The target was a CHAD domain-containing protein from Desulfovibrionaceae.

Target sequence: MLAWLRKKWRHLADKRHLAREIHPETFRTMAAELAELAEVASKVRPEEQAFLLKARRIRREMQELGRMAARPEFRMLPSQKRLELRESLLSSREQLLKTLYDAPVVTTTRQ

Starting minibinder sequence: MEIKENDSPGMKSTWKKFQRILWFLIMFVENLKILAEMKKMSEEGKGVTDEDMVKFVIEKVKEFDEWADKKLNQ

Structure prediction before any mutation:
Amino acid sequence: MLAWLRKKWRHLADKRHLAREIHPETFRTMAAELAELAEVASKVRPEEQAFLLKARRIRREMQELGRMAARPEFRMLPSQKRLELRESLLSSREQLLKTLYDAPVVTTTRQ
Amino acid sequence: MEIKENDSPGMKSTWKKFQRILWFLIMFVENLKILAEMKKMSEEGKGVTDEDMVKFVIEKVKEFDEWADKKLNQ
Repeated sequence: MLAWLRKKWRHLADKRHLAREIHPETFRTMAAELAELAEVASKVRPEEQAFLLKARRIRREMQELGRMAARPEFRMLPSQKRLELRESLLSSREQLLKTLYDAPVVTTTRQ
Repeated sequence: MEIKENDSPGMKSTWKKFQRILWFLIMFVENLKILAEMKKMSEEGKGVTDEDMVKFVIEKVKEFDEWADKKLNQ
């Protein structure tokens, strides 16, 4: 009996956790973070115009992702697909943070 | 091969757009990782110059934009 109740309670808690992880607001927040990180990346090499343009493109794509996550069509996606999207965004964020850690944001052209 | 299936055209189109955005993000992260490694090699005196890094960025931005334009035109 206790083992069966514990399994049922764990299942309910897992469903609530999943619903929070794939909620549209979670994706909007992650997209905003990635957009900000792309802005930080544009400051790593301020003299490189091509890199700045690429970072600006990523910022715009993250803003669109946030808008799309707020639309009803997003909630119609299977929860497994929304979870895959979340995992991909988290992986990209972690890799981006690691890459930027050794690259100071401070520009030296402001003398 | 044609895309005529109507077993959730709105859902398929929505997912395709998310995948395209993820693709841009993944490509950006990979290019930034390579650039960071090139910078490390330059600082260690291993034959990578600032000019090499600029050329890499320019080339990858071109490839990325060309590919993205094609995918966005669907």

All structures and binding effects described here were computed, not measured.

## Trial 1: L25→H and K33→H

In the binder's first helix, L25 packed against target L34, M62 and S92, while K33 hydrogen-bonded to target Q95. The double histidine variant's affinity was estimated to be far lower than that of the starting design, which remained the running best. No binding position could be modelled with confidence. Burying a polar ring among hydrophobic side chains may have been costly, but the two edits were not tested separately.

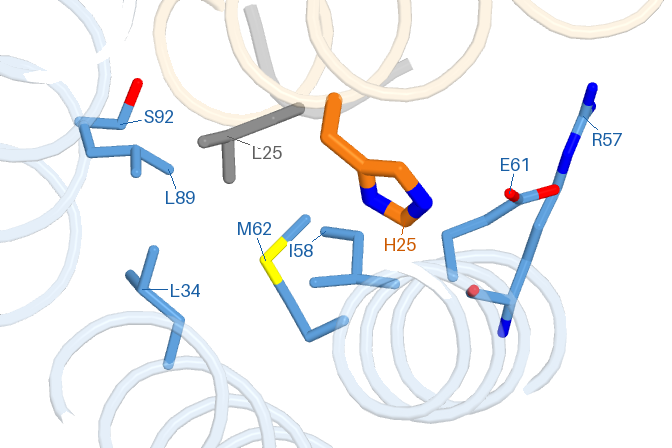
L25→H near target L34, M62 and S92, with the old side chain gray, the new one orange and target residues blue. Each close-up shows one of several predicted models, with close polar atoms joined by dashes; the text goes by what most predictions agree on, which may be fewer bonds.

## Trial 2: D50→E

D50, in the binder's second helix, had no consistent contact with the target. With D50→E in place, the target was predicted to be engaged less well than by the running best. The binder's placement became uncertain, and the contacts did not explain why a slightly longer acid mattered.

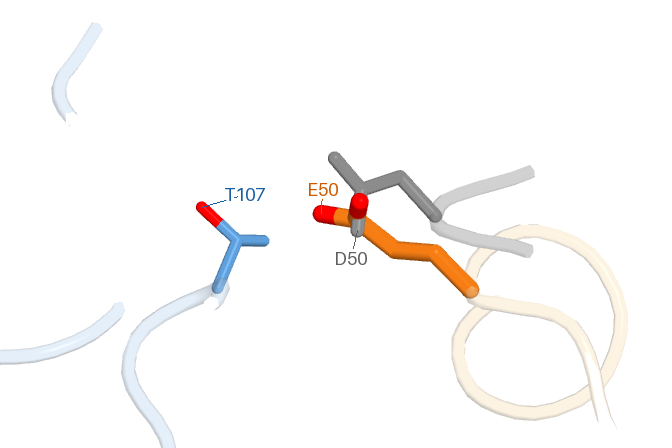
D50→E shown with target T107.

## Trial 3: V54→I and L72→V

Also in the second helix, binder V54 grazed target E48, and binder L72 had no stable partner on the target. In this variant, predicted recognition of the target was poorer than in the running best. No reliable complex emerged, leaving the cost of these conservative edits unexplained.

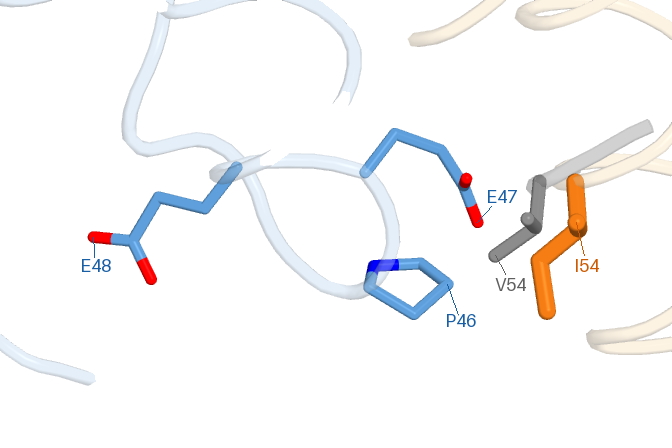
V54→I beside target P46, E47 and E48.

## Trial 4: A36→E

A36, in the binder's first helix, only brushed target T99. Predicted affinity with A36→E showed no real departure from the running best, and the edit was not kept. The glutamate likewise scarcely reached T99, which may explain its small effect, although binder F24 gained packing against target I58.

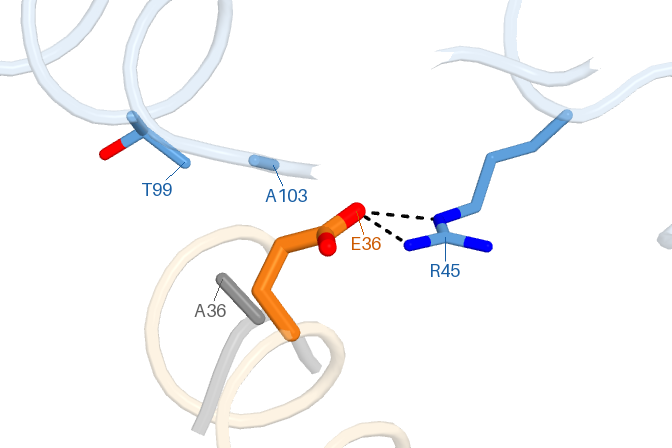
A36→E near target R45, T99 and A103.

## Trial 5: A36→E and V61→D

A36→E, near target T99, returned alongside an edit to V61, which rested against target A50 and K54 from the second helix. With both in place, the binder was expected to bind far better, and it became the running best.

The binder shifted: E36 packed against target F51, and D61 lightly touched target R57. Binder F24, L35 and K39 gained contacts with target I58, A50 and E48, respectively, while binder I21, L25 and F28 lost some packing. Since A36→E alone had changed little, V61→D probably made the difference, alone or in cooperation with it. An acid plausibly suited the positive patch formed by target K54 and R57.

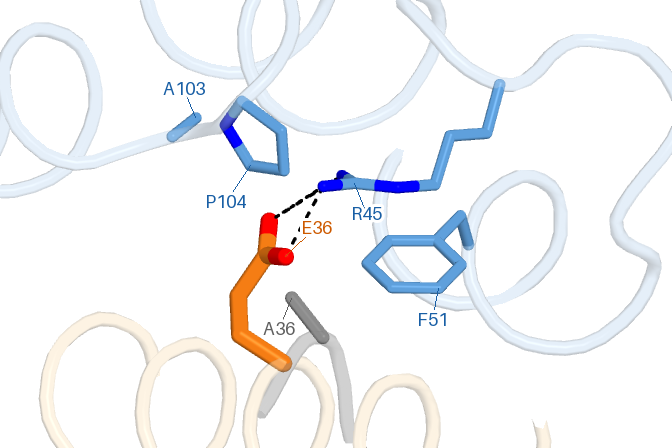
A36→E near target R45 and F51, with the old binder laid onto the new pose.

## Trial 6: E36→M and V57→E

Binder E36 lay against target F51, and V57, in the second helix, against target A50 and K54. This variant's affinity was estimated to be lower than that of the running best. In a shifted pose, M36 met target V44 and T99, while E57 touched target F51 and formed a salt bridge with target K54. E57 also approached target E48, so repulsion between acids may have offset the bridge, though neither edit was isolated.

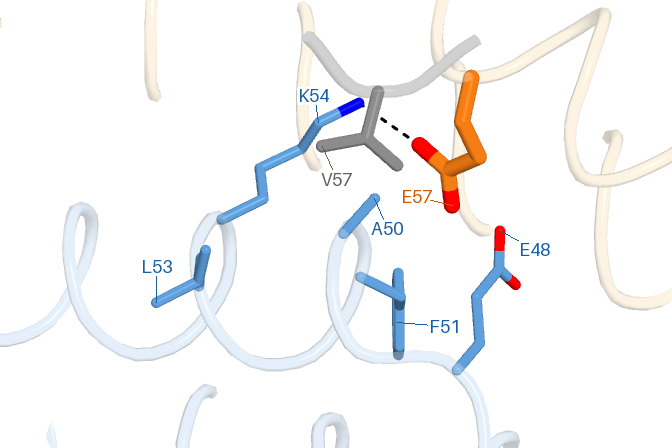
V57→E among target E48, F51 and K54.

## Trial 7: K39→R

K39, late in the binder's first helix, packed against target E48 and F51 and formed a salt bridge with the former. With K39→R in place, the target was predicted to be engaged worse than by the running best. Arginine kept that packing and reached target P104, but lost the bridge and sat near the positive target R45. The same charge, differently placed, apparently suited this loop less well.

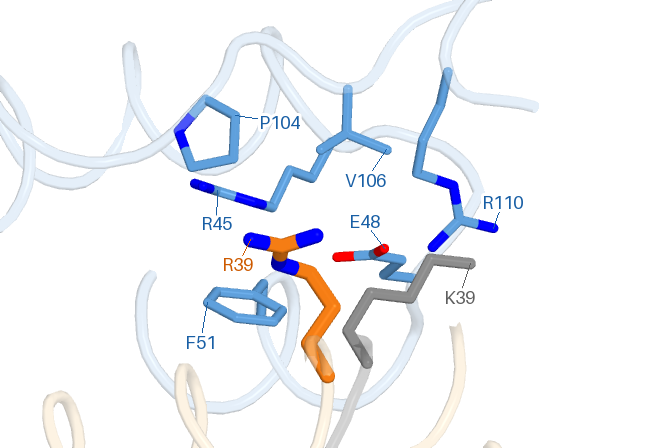
K39→R near target R45, E48, F51 and P104.

## Trial 8: F28→Y and D65→G

F28, in the first helix, nestled among target A38, K54, I58 and L96, and D65, in the second, paired with target R57. In this variant, computed recognition of the target was far poorer than in the running best. Y28 lost the A38 contact, G65 gave up the salt bridge, and binder K39 left target F51. The missing charge pair, glycine's tendency to loosen helices or a poorly accommodated tyrosine hydroxyl could each have contributed.

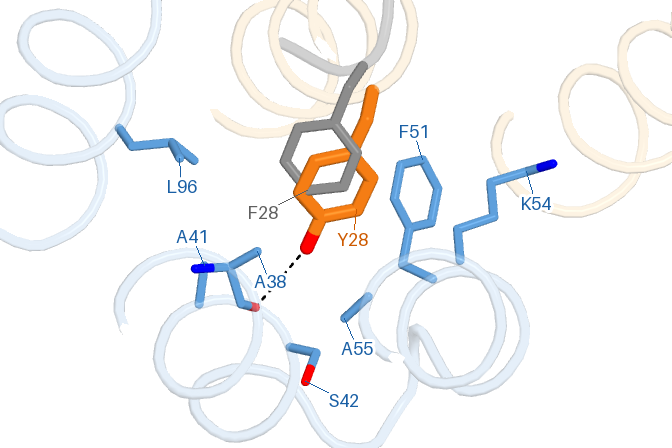
F28→Y among target A38, F51, K54 and L96.

## Trial 9: N31→M and D50→E

N31, in the binder's first helix, just reached target K54, while binder D50 had no lasting target contact. Predicted affinity with both edits declined from the running best. Yet M31 packed against K54, and E50 touched target E48 and hydrogen-bonded to the backbone of target Q49. Losses elsewhere may have outweighed these gains, since binder K39 and V57 parted from target F51 and K54, respectively.

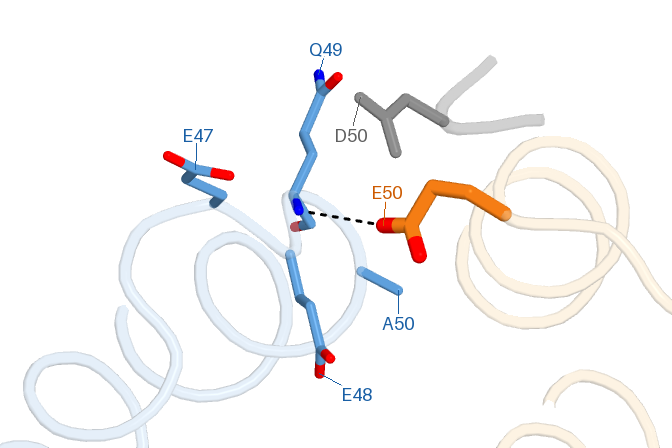
D50→E beside target E47, E48, Q49 and A50.

## Trial 10: I3→D and S13→E

Neither I3, in the binder's opening loop, nor S13, in its first helix, touched the target consistently. With both edits in place, the binder was expected to bind better, and it became the running best. Neither acid made a steady contact in this model, so the contacts offered no explanation. Longer-range attraction to the target's many basic residues was one possibility.

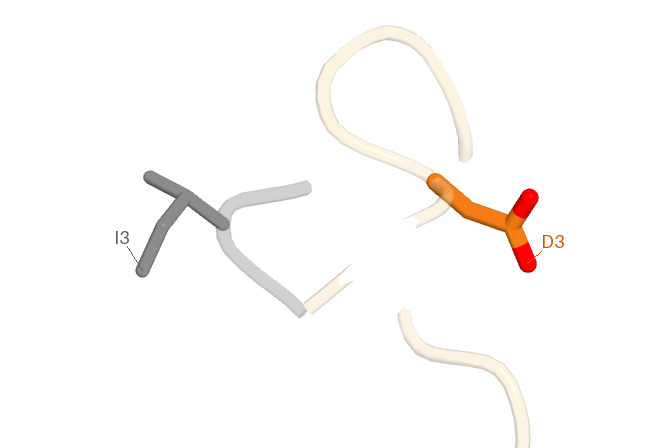
I3→D, with the old binder laid onto the new pose and no target residue close enough to draw.

## Trial 11: W15→K

W15, in the binder's first helix, lay against target L77, K81 and E84. The W15→K variant's affinity was estimated to be higher than that of the running best, and the edit was carried forward.

Lysine only skimmed L77, but the binder moved. Its M1 gained packing against target L77 and P78, and its M11 against target E73, while its F18 and L22 lost some contacts. Removing the bulky ring may have let this end of the binder settle more favorably.

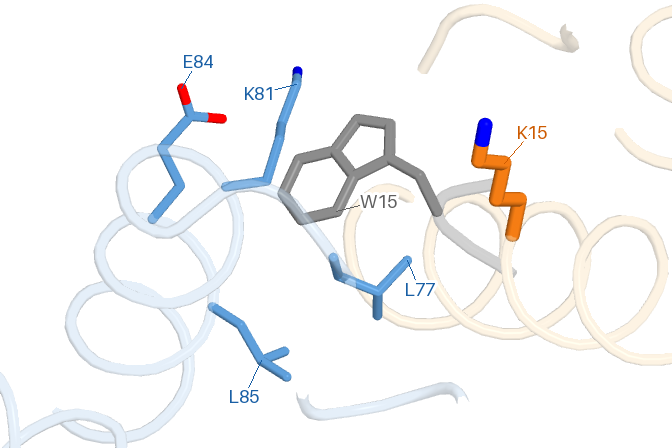
W15→K near target L77, K81, E84 and L85.

## Trial 12: E36→L

Binder E36 now formed a salt bridge with target R45 and touched target T99. Predicted affinity with E36→L hardly departed from that of the running best, which stayed in place. Leucine packed against target F51 and T99, and binder L35 and K39 also reached F51. Hydrophobic contact seemingly made up for the lost charge pair.

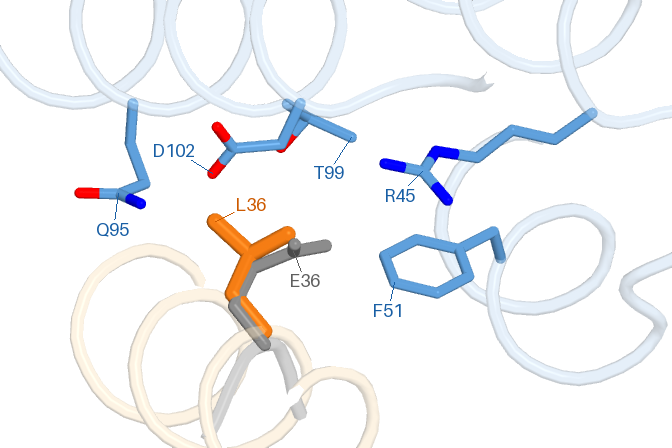
E36→L among target R45, F51 and T99.

## Trial 13: F28→H and K39→L

Binder F28 contacted target K54, I58 and S92, while binder K39 paired with target E48 but lay near the like-charged target R45. With both edits in place, the target was predicted to be engaged about as well as by the running best, and neither was kept.

H28 hydrogen-bonded to target K54 and S92 and still met I58, while L39 packed against target R45 and F51. Histidine's polar partners may have made it tolerable, and leucine removed a repulsion along with an attraction, but their separate effects were unknown.

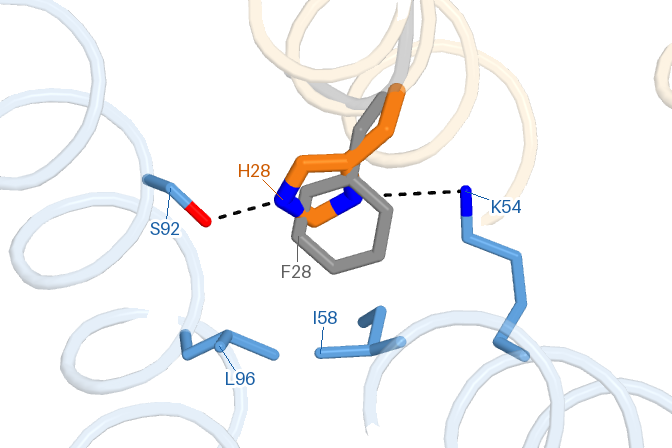
F28→H among target K54, I58, S92 and L96.

## Trial 14: E36→S

This edit shortened binder E36, the partner of target R45 and T99. In the E36→S variant, modelled recognition was about equal to that of the running best, which was retained. Serine made only glancing contact with target F51, T99 and D102, and a salt bridge that binder E13 had by now formed with target R71 disappeared. The pairing with R45 thus appeared dispensable.

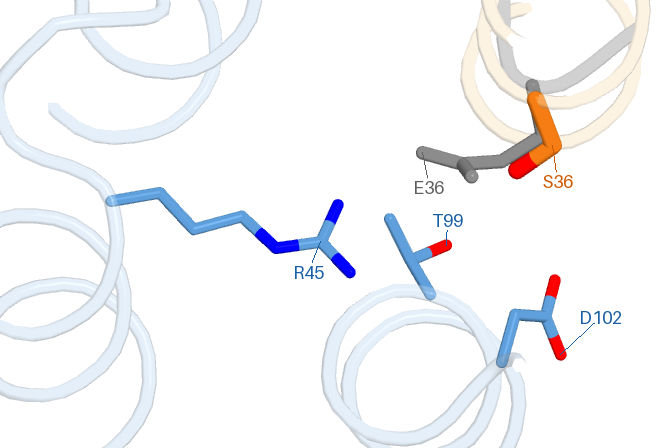
E36→S near target R45, T99 and D102.

## Trial 15: F18→V and I21→L

In the first helix, binder F18 touched target M68, F74, L77, K81, R82 and L85, and binder I21 touched target E64, L65 and M68. With both edits, the binder was expected to bind about the same, so the running best stood.

V18 kept target F74 and L77, and L21 met target L65 and L85. Binder T14 gained packing against target L77, and binder Q19 a hydrogen bond to target K81, perhaps compensating for the missing ring.

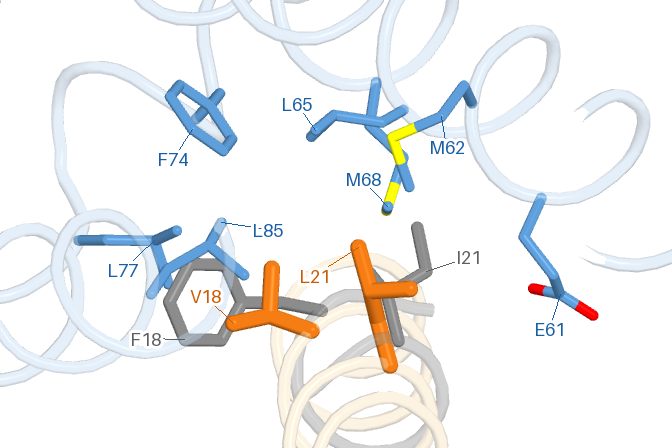
F18→V and I21→L near target L65, M68, F74, L77 and L85.

## Trial 16: I21→M

Binder I21, against target E64, L65 and M68, was next changed alone. The I21→M variant's affinity was estimated to be close to that of the running best, and it was not adopted. Methionine kept those neighbors and added target E61 and L85. The cost of ordering a flexible side chain may have cancelled its longer reach.

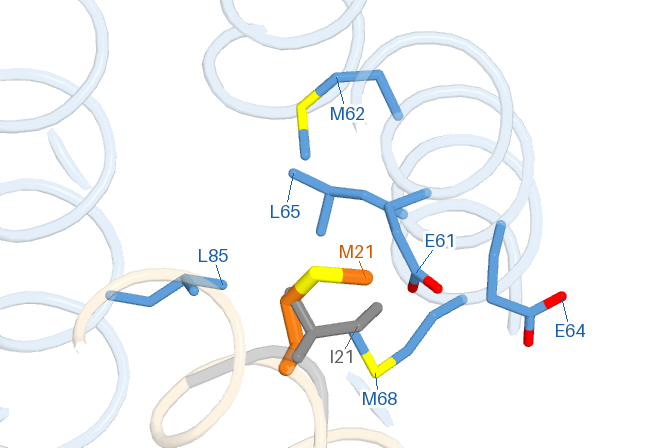
I21→M among target E61, E64, L65, M68 and L85.

## Trial 17: V29→P

V29, within the binder's first helix, rested on target S91, S92 and Q95. With V29→P in place, the target was predicted to be engaged about as well as by the running best, which remained unchanged. Proline held the same contacts, and binder L25 gained packing against target M62 and a backbone hydrogen bond to target S92. Proline usually strains a helix, but these contacts may have masked any penalty.

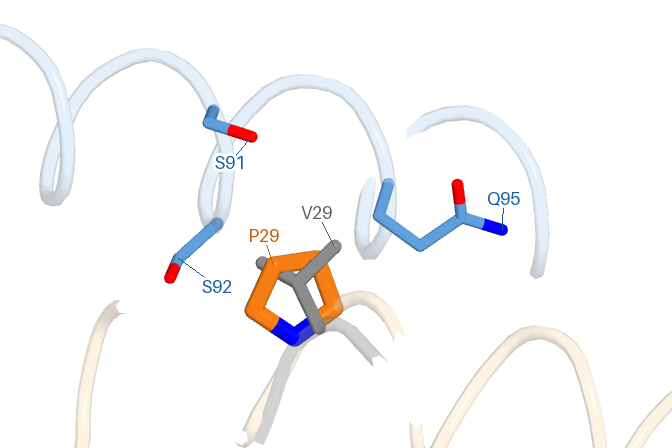
V29→P beside target S91, S92 and Q95.

## Trial 18: T14→Y and E43→M

Toward opposite ends of the first helix, binder T14 hydrogen-bonded to target R71 and touched target E73, and binder E43 touched target R110. In this variant, predicted recognition roughly equalled that of the running best, and neither edit was kept.

Y14 packed more widely and hydrogen-bonded to the backbone of target M68 and F74. However, M43 had no stable partner, binder E13 lost its salt bridge, and binder M11 and F18 lost some packing, so gains and losses probably balanced.

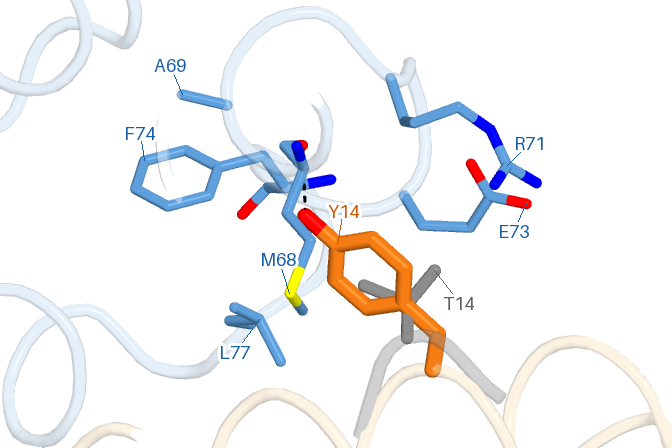
T14→Y near target M68, R71, E73, F74 and L77.

## The overall best

The trial 11 variant ranked highest, with far better predicted binding than the start. It carried I3→D, S13→E, W15→K, A36→E and V61→D.

Final sequence: MEDKENDSPGMKETKKKFQRILWFLIMFVENLKILEEMKKMSEEGKGVTDEDMVKFVIEKDKEFDEWADKKLNQ

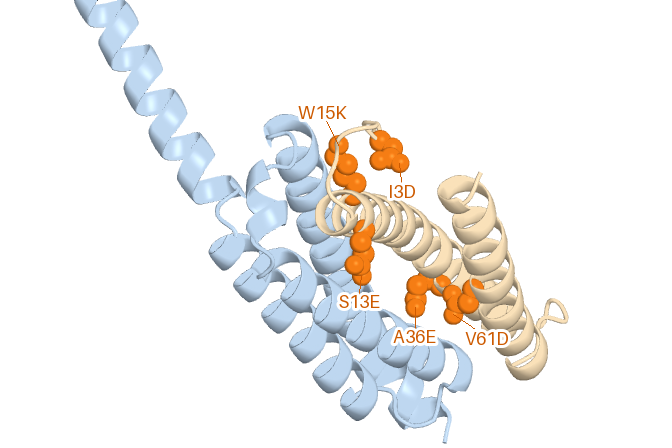
The final complex, with the target pale blue, the binder pale orange and side chains that differ from the start as orange spheres.

## What the predictions favored

The predictions favored a largely hydrophobic face on the binder's first helix, with F18, I21, L22, F24, L25, F28, V29 and L32 covering a target surface that included F51, I58, L65, L85, L89 and L96. Binder positions 18, 21 and 29 accepted other nonpolar side chains, position 28 accepted histidine in a paired edit, and position 36 tolerated acidic, hydrophobic or small residues. At position 15, lysine was preferred to tryptophan.

Around that face, the models favored acids opposite the target's basic residues: binder D61 with target K54, binder D65 with target R57, and binder E13 with target R71, although E13 was only introduced together with D3.

The predictions argued against D50→E and K39→R individually. They also disfavored V54→I with L72→V, E36→M with V57→E, and, most strongly, L25→H with K33→H and F28→Y with D65→G. Extra contacts alone did not reliably improve predicted binding, so the cautious choice was to keep binder position 25 hydrophobic and positions 61 and 65 acidic.